The target is the urease accessory protein UreE from Pseudomonadota.

Target sequence: MSSSLIRATKVIRRDALSGEIVDRIVLDHGDRHRRRMAMRGVGGLSFLLDLPAPTVLDDGDALVLQDGRLVWVEAAPERLLEIRAADDLALKRLIWHIGNRHIPAEIGTDAVHIAYDHVLAEMVRGLGGTAEPVERPFRPEGGAYAGEAAGHHHGHGHAHDHGHDHPHPHSHGAVSG

Starting minibinder: MEPVFHQIYKEFFKEFFSERGFNVVGDRVEGIELTPEAVLRLDDALEPIDDKSPEELIAILKQ

In silico complex, binder last:
């Protein structure tokens, strides 16, 4: 029946927003770096993200539909471990161990966040840190490795991809199935 | 795959192949049905940094 596909072809950053927001899309960190992806907003609008190049979508950005209306991007809360340590040096050492295992991490001043994993929680505790489950948006370091991972590591079903995480490559976030 | 996403991907790929001169009839491209599994394979093959030709995508559909 429907012959006309609604597409979002452009991203406006949060500090440049101008226009009518008609829906909101909630995306985890894996879904916030895509060129193309089918989406459904929380208000029910279905559309195709169809960008000219892979683009990182940040919390507060907007997707521009072809008719000029906007869809607000919200970073989804994800199940993470909040890692803390007794002092700064101890935290630095935990970060080193996490990096040595190639675990994606969001590094903050007083805590580090990684995707929830029971085994990693025990490792952190064994190294003297604390690891508590939390629900919050995840913005892992993209750093110097981001380009390399994107280009060559994609097919690596290596240890890292277990992660952490979501074994759901669909990434559409919609759960009604 | 949720039905609405399957429909979105079907419409995209039907247009994609039709624009490139392939035979698109209903939900079939060159006689091959665009099942949820097929559209996921096609979408995965069109990674952001990997441009597959339409011929390569047809080969993927034939898997």
């Amino acid at each position: 029946m429907s012959s006309s596909l609604i597409r979002a072809t452009k991203v406006i950053r949060r500090d440049a927003l101008s226009g009518e927001i008609v829906d909101r899309i909630v995306l985890d960190h894996g879904d916030r770096h895509r060129r193309r992806m089918a989406m459904r907003g929380v208000g029910g609008l279905s559309f195709l993200l169809d960008l000219p190049a892979p683009t990182v979508l940040d919390d507060g950005d907007a997707l521009v539909l072809q008719d000029g209306r906007l869809v607000w991007v919200e970073a989804a809360p994800e199940r993470l471990l909040e890692i803390r340590a007794a002092d700064d040096l101890a935290l630095k050492r935990l970060i080193w161990h996490i990096g040595n295992r190639h675990i994606p991490a969001e590094i903050g001043t007083d805590a580090v966040h990684i995707a929830y994993d029971h085994v990693l929680a025990e490792m952190v505790r064994g190294l003297g840190g604390t690891a508590e489950p939390v629900e919050r948006p995840f913005r892992p370091e993209g750093g110097a490795y981001a380009g390399e991972a994107a280009g060559h590591h994609h097919g690596h079903g290596h240890a890292h991809d277990h992660g952490h995480d979501h074994p759901h490559p669909h990434s559409h976030g919609a759960v009604s199935g | 795959m949720e039905p609405v996403f399957h429909q979105i991907y079907k419409e995209f790929f039907k247009e994609f192949f039709s624009e490139r001169g392939f035979n698109v009839v209903g939900d079939r491209v060159e006689g091959i049905e665009l099942t949820p599994e097929a559209v996921l394979r096609l979408d995965d093959a069109l990674e952001p940094i990997d441009d597959k030709s339409p011929e390569e995508l047809i080969a993927i559909l034939k898997q």

Every structure and every effect on binding described here was computed, with outcomes judged by an interface score rather than by experiment.

## Design 1: F5L and F12V

The edits F5L and F12V together made the binder far inferior by the score. Both phenylalanines sat on its first helix, F5 lying against target A38, M39, R40 and A174, and F12 against target R36 and L48. With the smaller side chains, the binder could not be placed reliably. Lost aromatic surface is a plausible cause, though the pair cannot show which edit mattered more. The starting design remained the template.

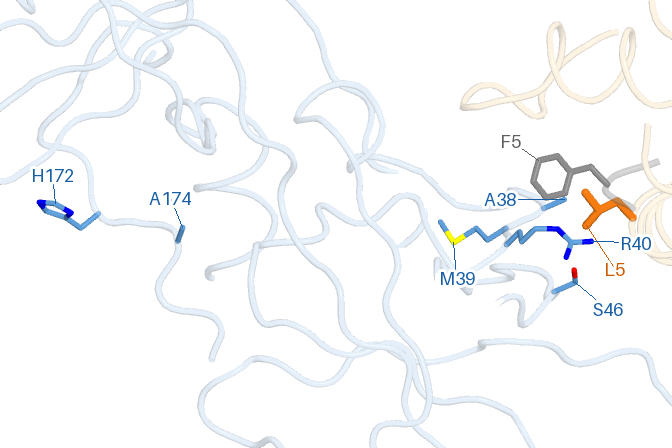
F5L near target A38, M39, R40 and A174, with the old side chain in gray, the new one in orange and target residues in blue. Throughout, dashed lines are the polar contacts of just the one model drawn; only those that persist from model to model count as bonds in the text.

## Design 2: I8H

I8H was predicted to impair binding severely. I8, also on the first helix, had nestled among target L5, A38, S46, F47 and L48, a mostly hydrophobic patch. The histidine variant had no dependable binding position. A flat, polar ring is probably a poor substitute for a branched hydrocarbon here.

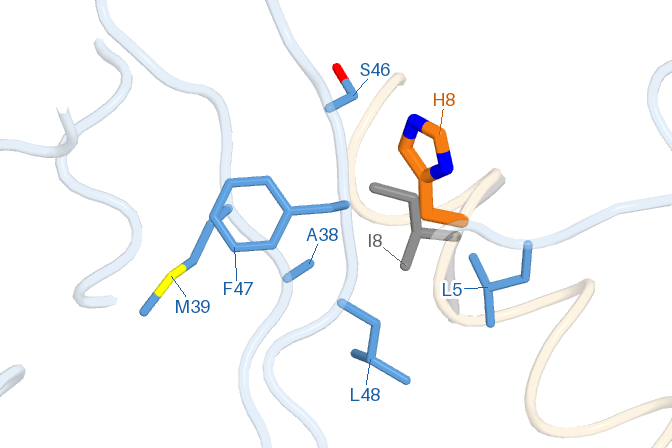
I8H laid onto the template's pose, among target L5, A38, F47 and L48.

## Design 3: I8V and D51E

Combining I8V with D51E gave a design inferior to the template by the score. Valine removed a carbon from the side chain in the hydrophobic patch, while D51 was a loop residue with no consistent target contact. The modelled arrangement was uncertain. The old contacts make position 8 the likelier culprit, but this design alone could not separate the edits.

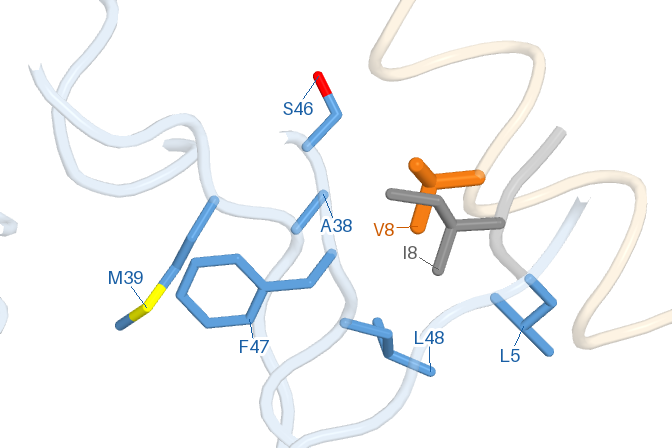
I8V beside target L5, A38, S46, F47 and L48.

## Design 4: I8V

On its own, I8V was far inferior by the score. Valine keeps isoleucine's branching and hydrophobicity, yet the complex again could not be modelled with confidence. The extra carbon may be needed to fill the space among target L5, A38 and L48. D51E may have softened the loss in design 3, although two uncertain models offer no structural reason why.

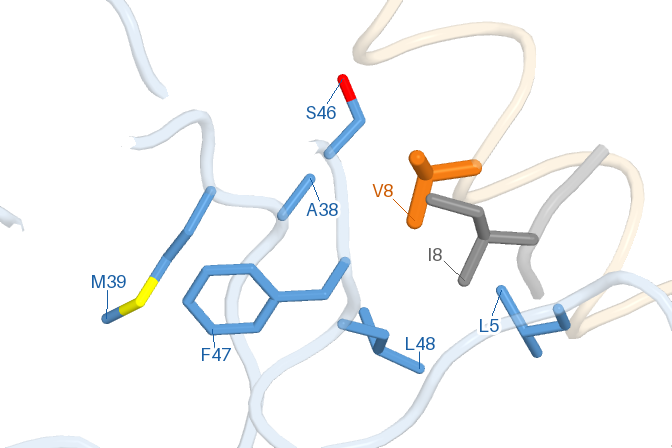
I8V as a single edit, with target L5, A38, F47 and L48.

## Design 5: F12D

A large predicted loss of binding followed F12D. The ring had rested against target R36 and L48. Aspartate could in principle pair with an arginine, but no convincing binding mode emerged. Together with the valine in design 1, this suggests that position 12 needs a broad nonpolar surface to cover the leucine and the arginine's hydrocarbon stem.

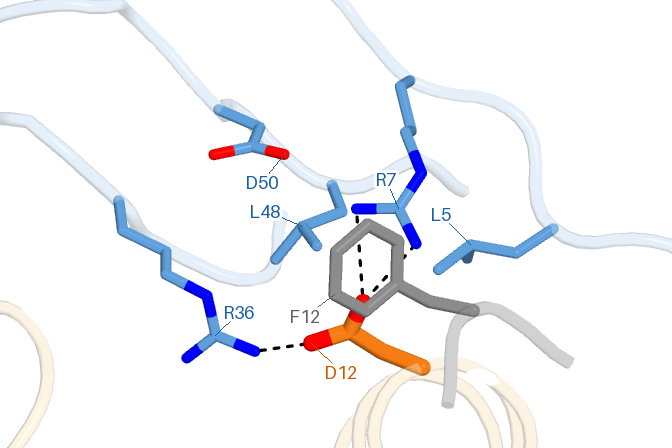
F12D near target R7, R36 and L48.

## Design 6: P48D

P48D was predicted to improve binding. The proline, in a binder loop just past the second helix, had only grazed target R35 and P54. The aspartate made no lasting contact, and the binder settled into a different position, so direct contacts do not explain the gain. A more flexible loop, or extra negative charge near the target's arginines, may have helped. This design became the template.

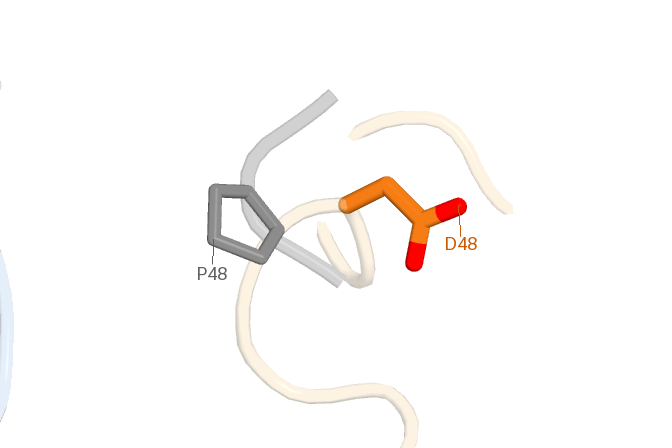
P48D with the old binder laid onto the new pose, and no target residue close enough to be drawn.

## Design 7: E19K and L46Q

By the score, E19K with L46Q was inferior to the new template. Position 19, on the first helix, had no regular target contact with either charge. L46, on the second helix, had leaned on target R36, whereas Q46 made a backbone hydrogen bond to target R35. The binder moved, and its D50 lost a salt bridge to R36. The weaker hold on that arginine may explain the result, but neither edit was isolated.

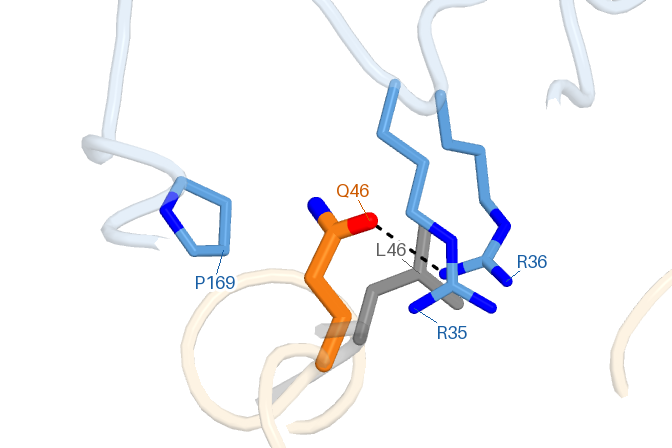
L46Q near target R35 and R36, with the old binder laid onto the new pose.

## Design 8: V4N and D50E

The pair V4N and D50E was predicted to impair binding greatly. V4, on the first helix, had just brushed target R40 and S46, while the binder's loop residue D50 had formed salt bridges with target R35 and R36. No trustworthy placement was found for the variant. Glutamate keeps the charge but holds it farther out, and asparagine makes position 4 polar. Either could have been responsible.

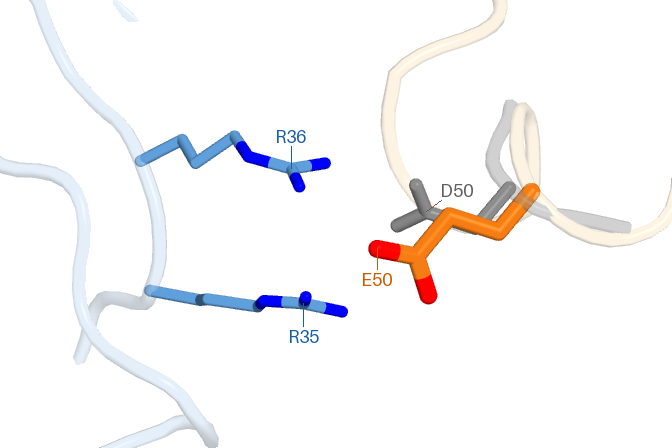
D50E laid onto the template's pose, beside target R35 and R36.

## Design 9: L46E

L46E proved inferior by the score. The glutamate kept the leucine's packing against target R36 and added a salt bridge to it. However, the binder shifted and its D50 lost its own bridge to R36, as in design 7. The new pairing seems to have come at the expense of a more useful one, so an added salt bridge has to be weighed against what it displaces.

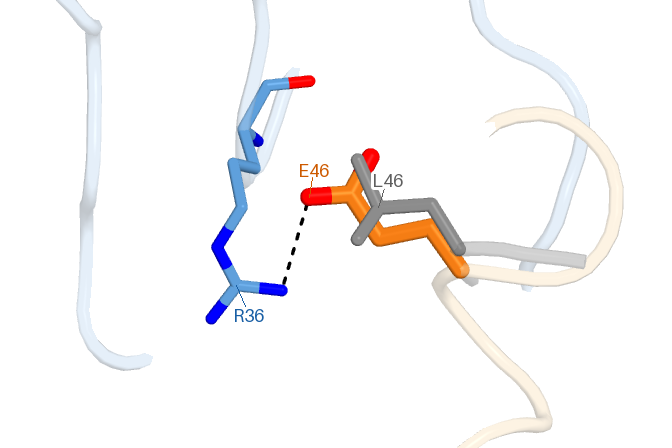
L46E and target R36, with the old binder laid onto the new pose.

## Design 10: M1F

M1F was predicted to impair binding. Neither methionine nor phenylalanine at the binder's N-terminus held a stable contact with the target. The binder nevertheless changed position, and L46 came away from target R36. The contacts do not reveal how an edit at the end of the chain caused this.

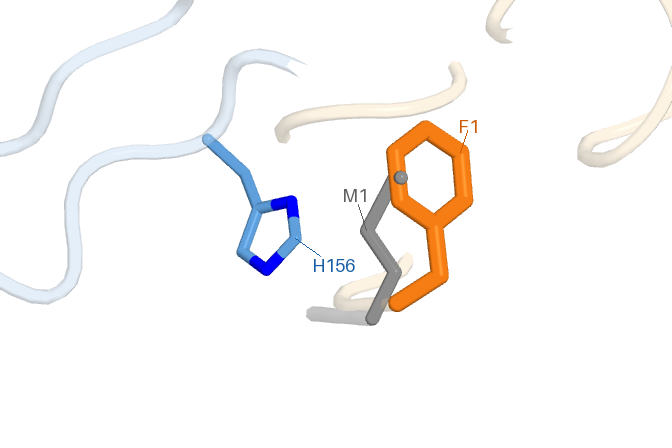
M1F shown with target H156.

## Design 11: I8Y

With I8Y, the design was far inferior by the score. Tyrosine put a large ring and a hydroxyl where isoleucine had fitted among target L5, A38, S46, F47 and L48, and the predicted complex became unreliable. Smaller, polar and larger replacements had now all fared badly, which suggests that this patch selects for shape as well as hydrophobicity.

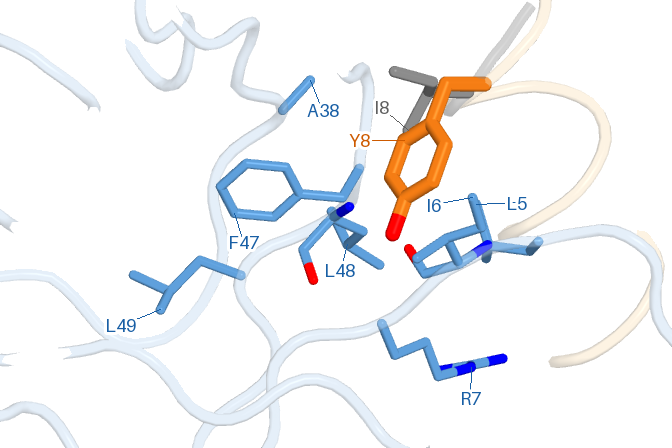
I8Y laid onto the template's pose, near target L5, R7, A38 and L48.

## Design 12: I49Q

I49Q was superior to the template by the score. This loop position only skimmed the target, at R36 as isoleucine and at R35 as glutamine. The larger changes came as the binder repositioned: F12 met target R7, D43 gained a salt bridge to target R36, and L46 traded its packing on R36 for a backbone hydrogen bond to R35.

The benefit was probably indirect, with a polar residue suiting this lightly engaged position and letting its neighbors settle differently. It also showed that L46's packing on R36 was not essential. The template now carried P48D and I49Q.

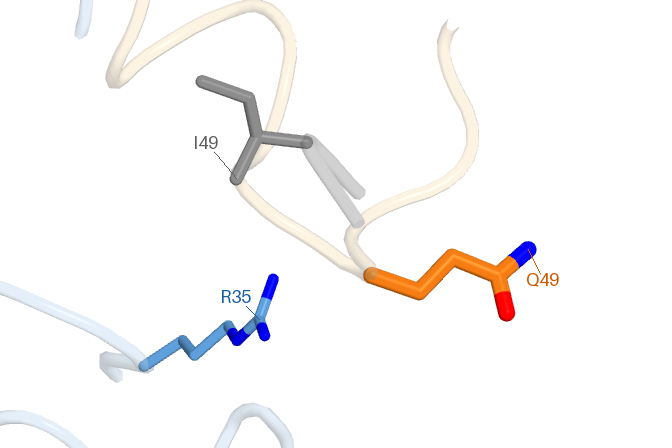
I49Q near target R35, with the old binder laid onto the new pose.

## Design 13: D43N and L46D

Together, D43N and L46D were predicted to impair binding. On the second helix, D43 had formed salt bridges with target R34 and R36, whereas the neutral N43 lay against R36 and hydrogen-bonded to it. D46 gained a salt bridge to R36 in place of the leucine's backbone bond to R35.

In the altered arrangement, binder D51 paired with R35, but binder D50 lost both R35 and R36. This echoed design 9, where an acid at position 46 also took up R36, though here the two edits cannot be separated.

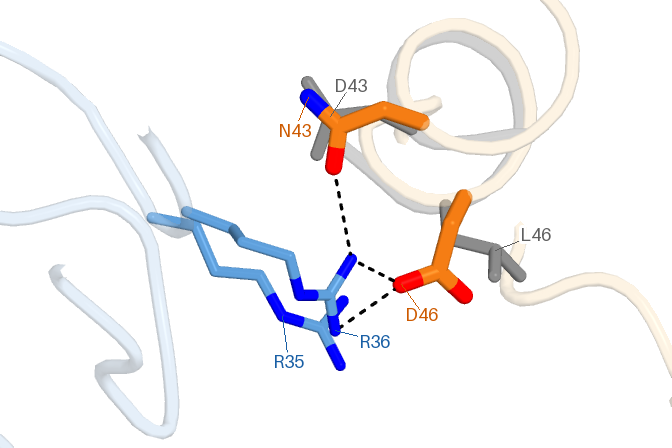
D43N and L46D near target R35 and R36, with the old binder laid onto the new pose.

## Design 14: D43I

D43I alone was inferior by the score. Isoleucine lay against target R36 but could not replace the aspartate's salt bridges to R34 and R36. The binder also slid into a new position, and its D50 no longer paired with R35 or R36. Nonpolar packing apparently did not make up for those combined losses.

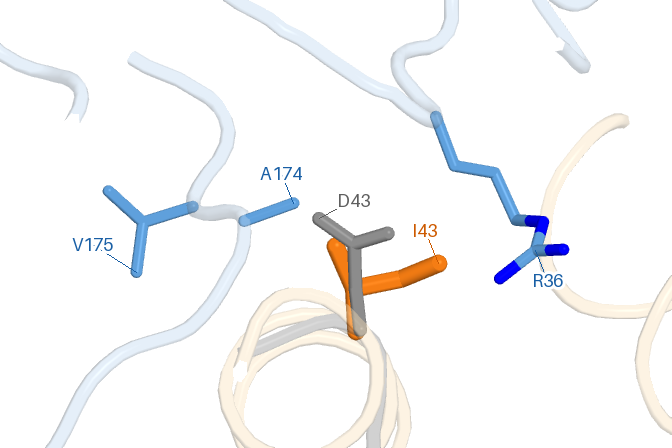
D43I near target R36, A174 and V175, with the old binder laid onto the new pose.

## Design 15: S18E and D43I

Pairing S18E with D43I was predicted to improve binding. I43 again exchanged the aspartate's salt bridges for packing on target R36, but this time the binder stayed in place and its D50 kept both arginine partners. Binder Y9 gained contact with target L48, while F12 lost touch with target R7.

Only S18E distinguished this design from design 14, so it made the difference in the presence of I43. Yet position 18, on the first helix, had no persistent target contact as serine or glutamate. Restoring the negative charge removed by D43I, or steadying the helix, are possible explanations. Both edits joined P48D and I49Q in the template.

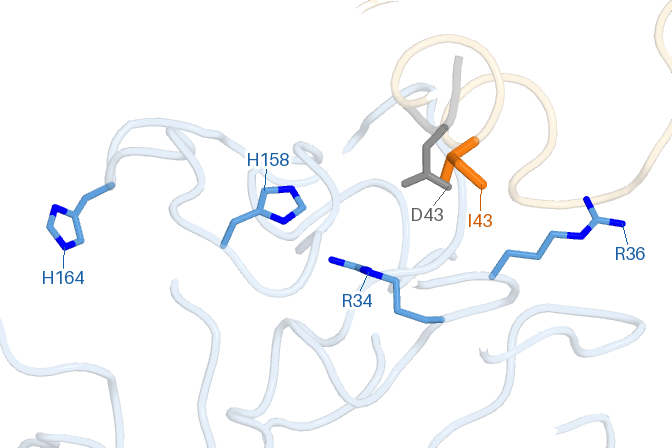
D43I in the design that also carries S18E, with target R34, R36, H158 and H164.

## Design 16: I8M and I43L

I8M with I43L was far inferior by the score. The template's isoleucines had occupied the patch around target L5, A38 and L48 (I8) and rested on target R36 (I43). Both replacements were hydrophobic and similar in size to the originals, yet the binder's placement became uncertain. Earlier results make I8M the stronger suspect, since flexible, unbranched methionine has a different shape, but I43L may have contributed.

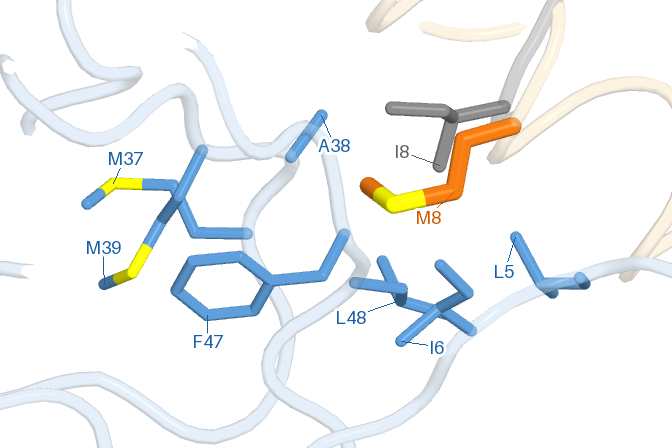
I8M laid onto the template's pose, among target L5, A38, F47 and L48.

## Design 17: D44T

D44T left predicted binding essentially unchanged. The aspartate, on the second helix, had no sustained target contact. Threonine reached A174, near the target's C-terminus, and the binder shifted. That histidine- and glycine-rich tail is probably flexible, so touching it may be worth little. The edit was not carried forward.

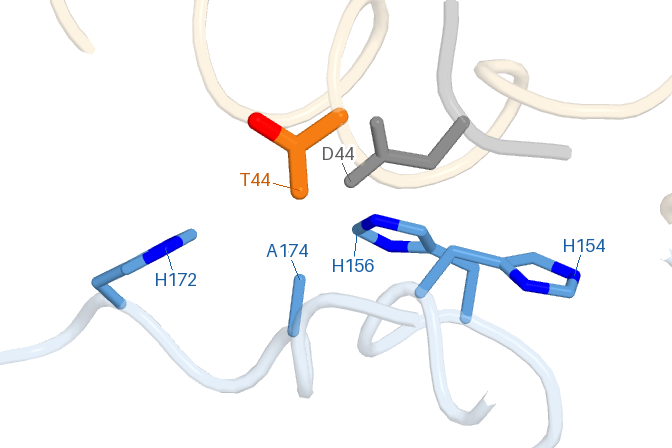
D44T with target H154, H156, H172 and A174.

## Design 18: V4Y

V4Y was predicted to impair binding sharply. Valine had made only glancing contact with target R40 and S46, and the tyrosine variant yielded no credible arrangement. The ring may have crowded the start of the first helix against the target. A light contact does not necessarily mean there is room to spare.

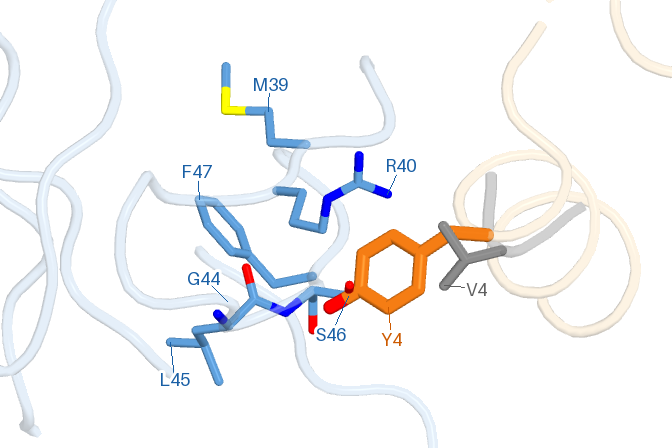
V4Y laid onto the template's pose, near target M39, R40 and S46.

## Design 19: L46K and D50M

The score placed L46K with D50M far below the template. L46 had made a backbone hydrogen bond to target R35, and binder D50 had paired with R35 and R36. The variant could not be positioned with any certainty. Methionine cannot form those salt bridges, and lysine brings positive charge toward the arginines, so both edits are plausible causes. Neither was kept.

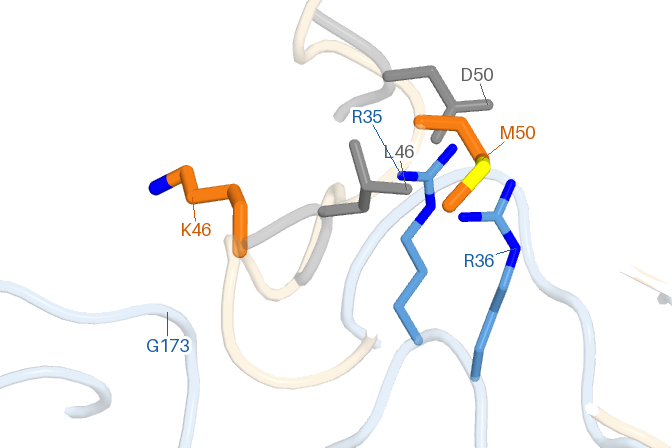
L46K and D50M laid onto the template's pose, near target R35 and R36.

## The resulting binder

Design 15 was the best overall, carrying S18E, D43I, P48D and I49Q. It was far superior to the starting design by the score, and its interface was predicted with confidence.

Final sequence: MEPVFHQIYKEFFKEFFEERGFNVVGDRVEGIELTPEAVLRLIDALEDQDDKSPEELIAILKQ

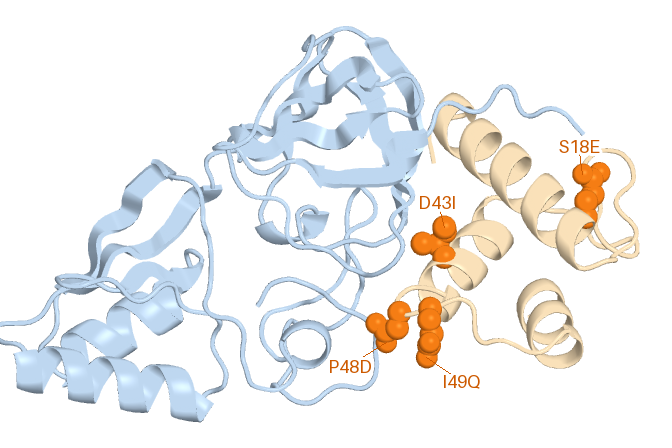
The final complex, with the target in pale blue, the binder in pale orange and side chains that differ from the start as orange spheres.

## What this target wants

The predictions favor a hydrophobic face on the binder's first helix, laid across the target's strands. Isoleucine suits position 8, against target L5, A38, S46, F47 and L48, and every design that replaced it fared worse. Aromatic residues surround it: F5 on target A38, M39 and R40, F12 on target L5, R36 and L48, and Y9 on target M37, A38 and L48, with a hydrogen bond to the A38 backbone. Binder E2 adds a salt bridge to target R40, although neither E2 nor Y9 was varied.

At target R35 and R36, the predictions favor a well-placed aspartate at binder position 50. Every design seen to lose its bridge to R36 was inferior by the score. Binder L46 and E47 support this region through hydrogen bonds to R35 that involve backbone atoms, while I43 rests on R36, an edit that was favorable only alongside S18E. The polar loop residues D48 and Q49 were also favored despite little direct contact.

The predictions argue against reshaping I8, shrinking the first helix's aromatic side chains, adding bulk at position 4, or placing an acid at position 46 that competes with binder D50 for target R36.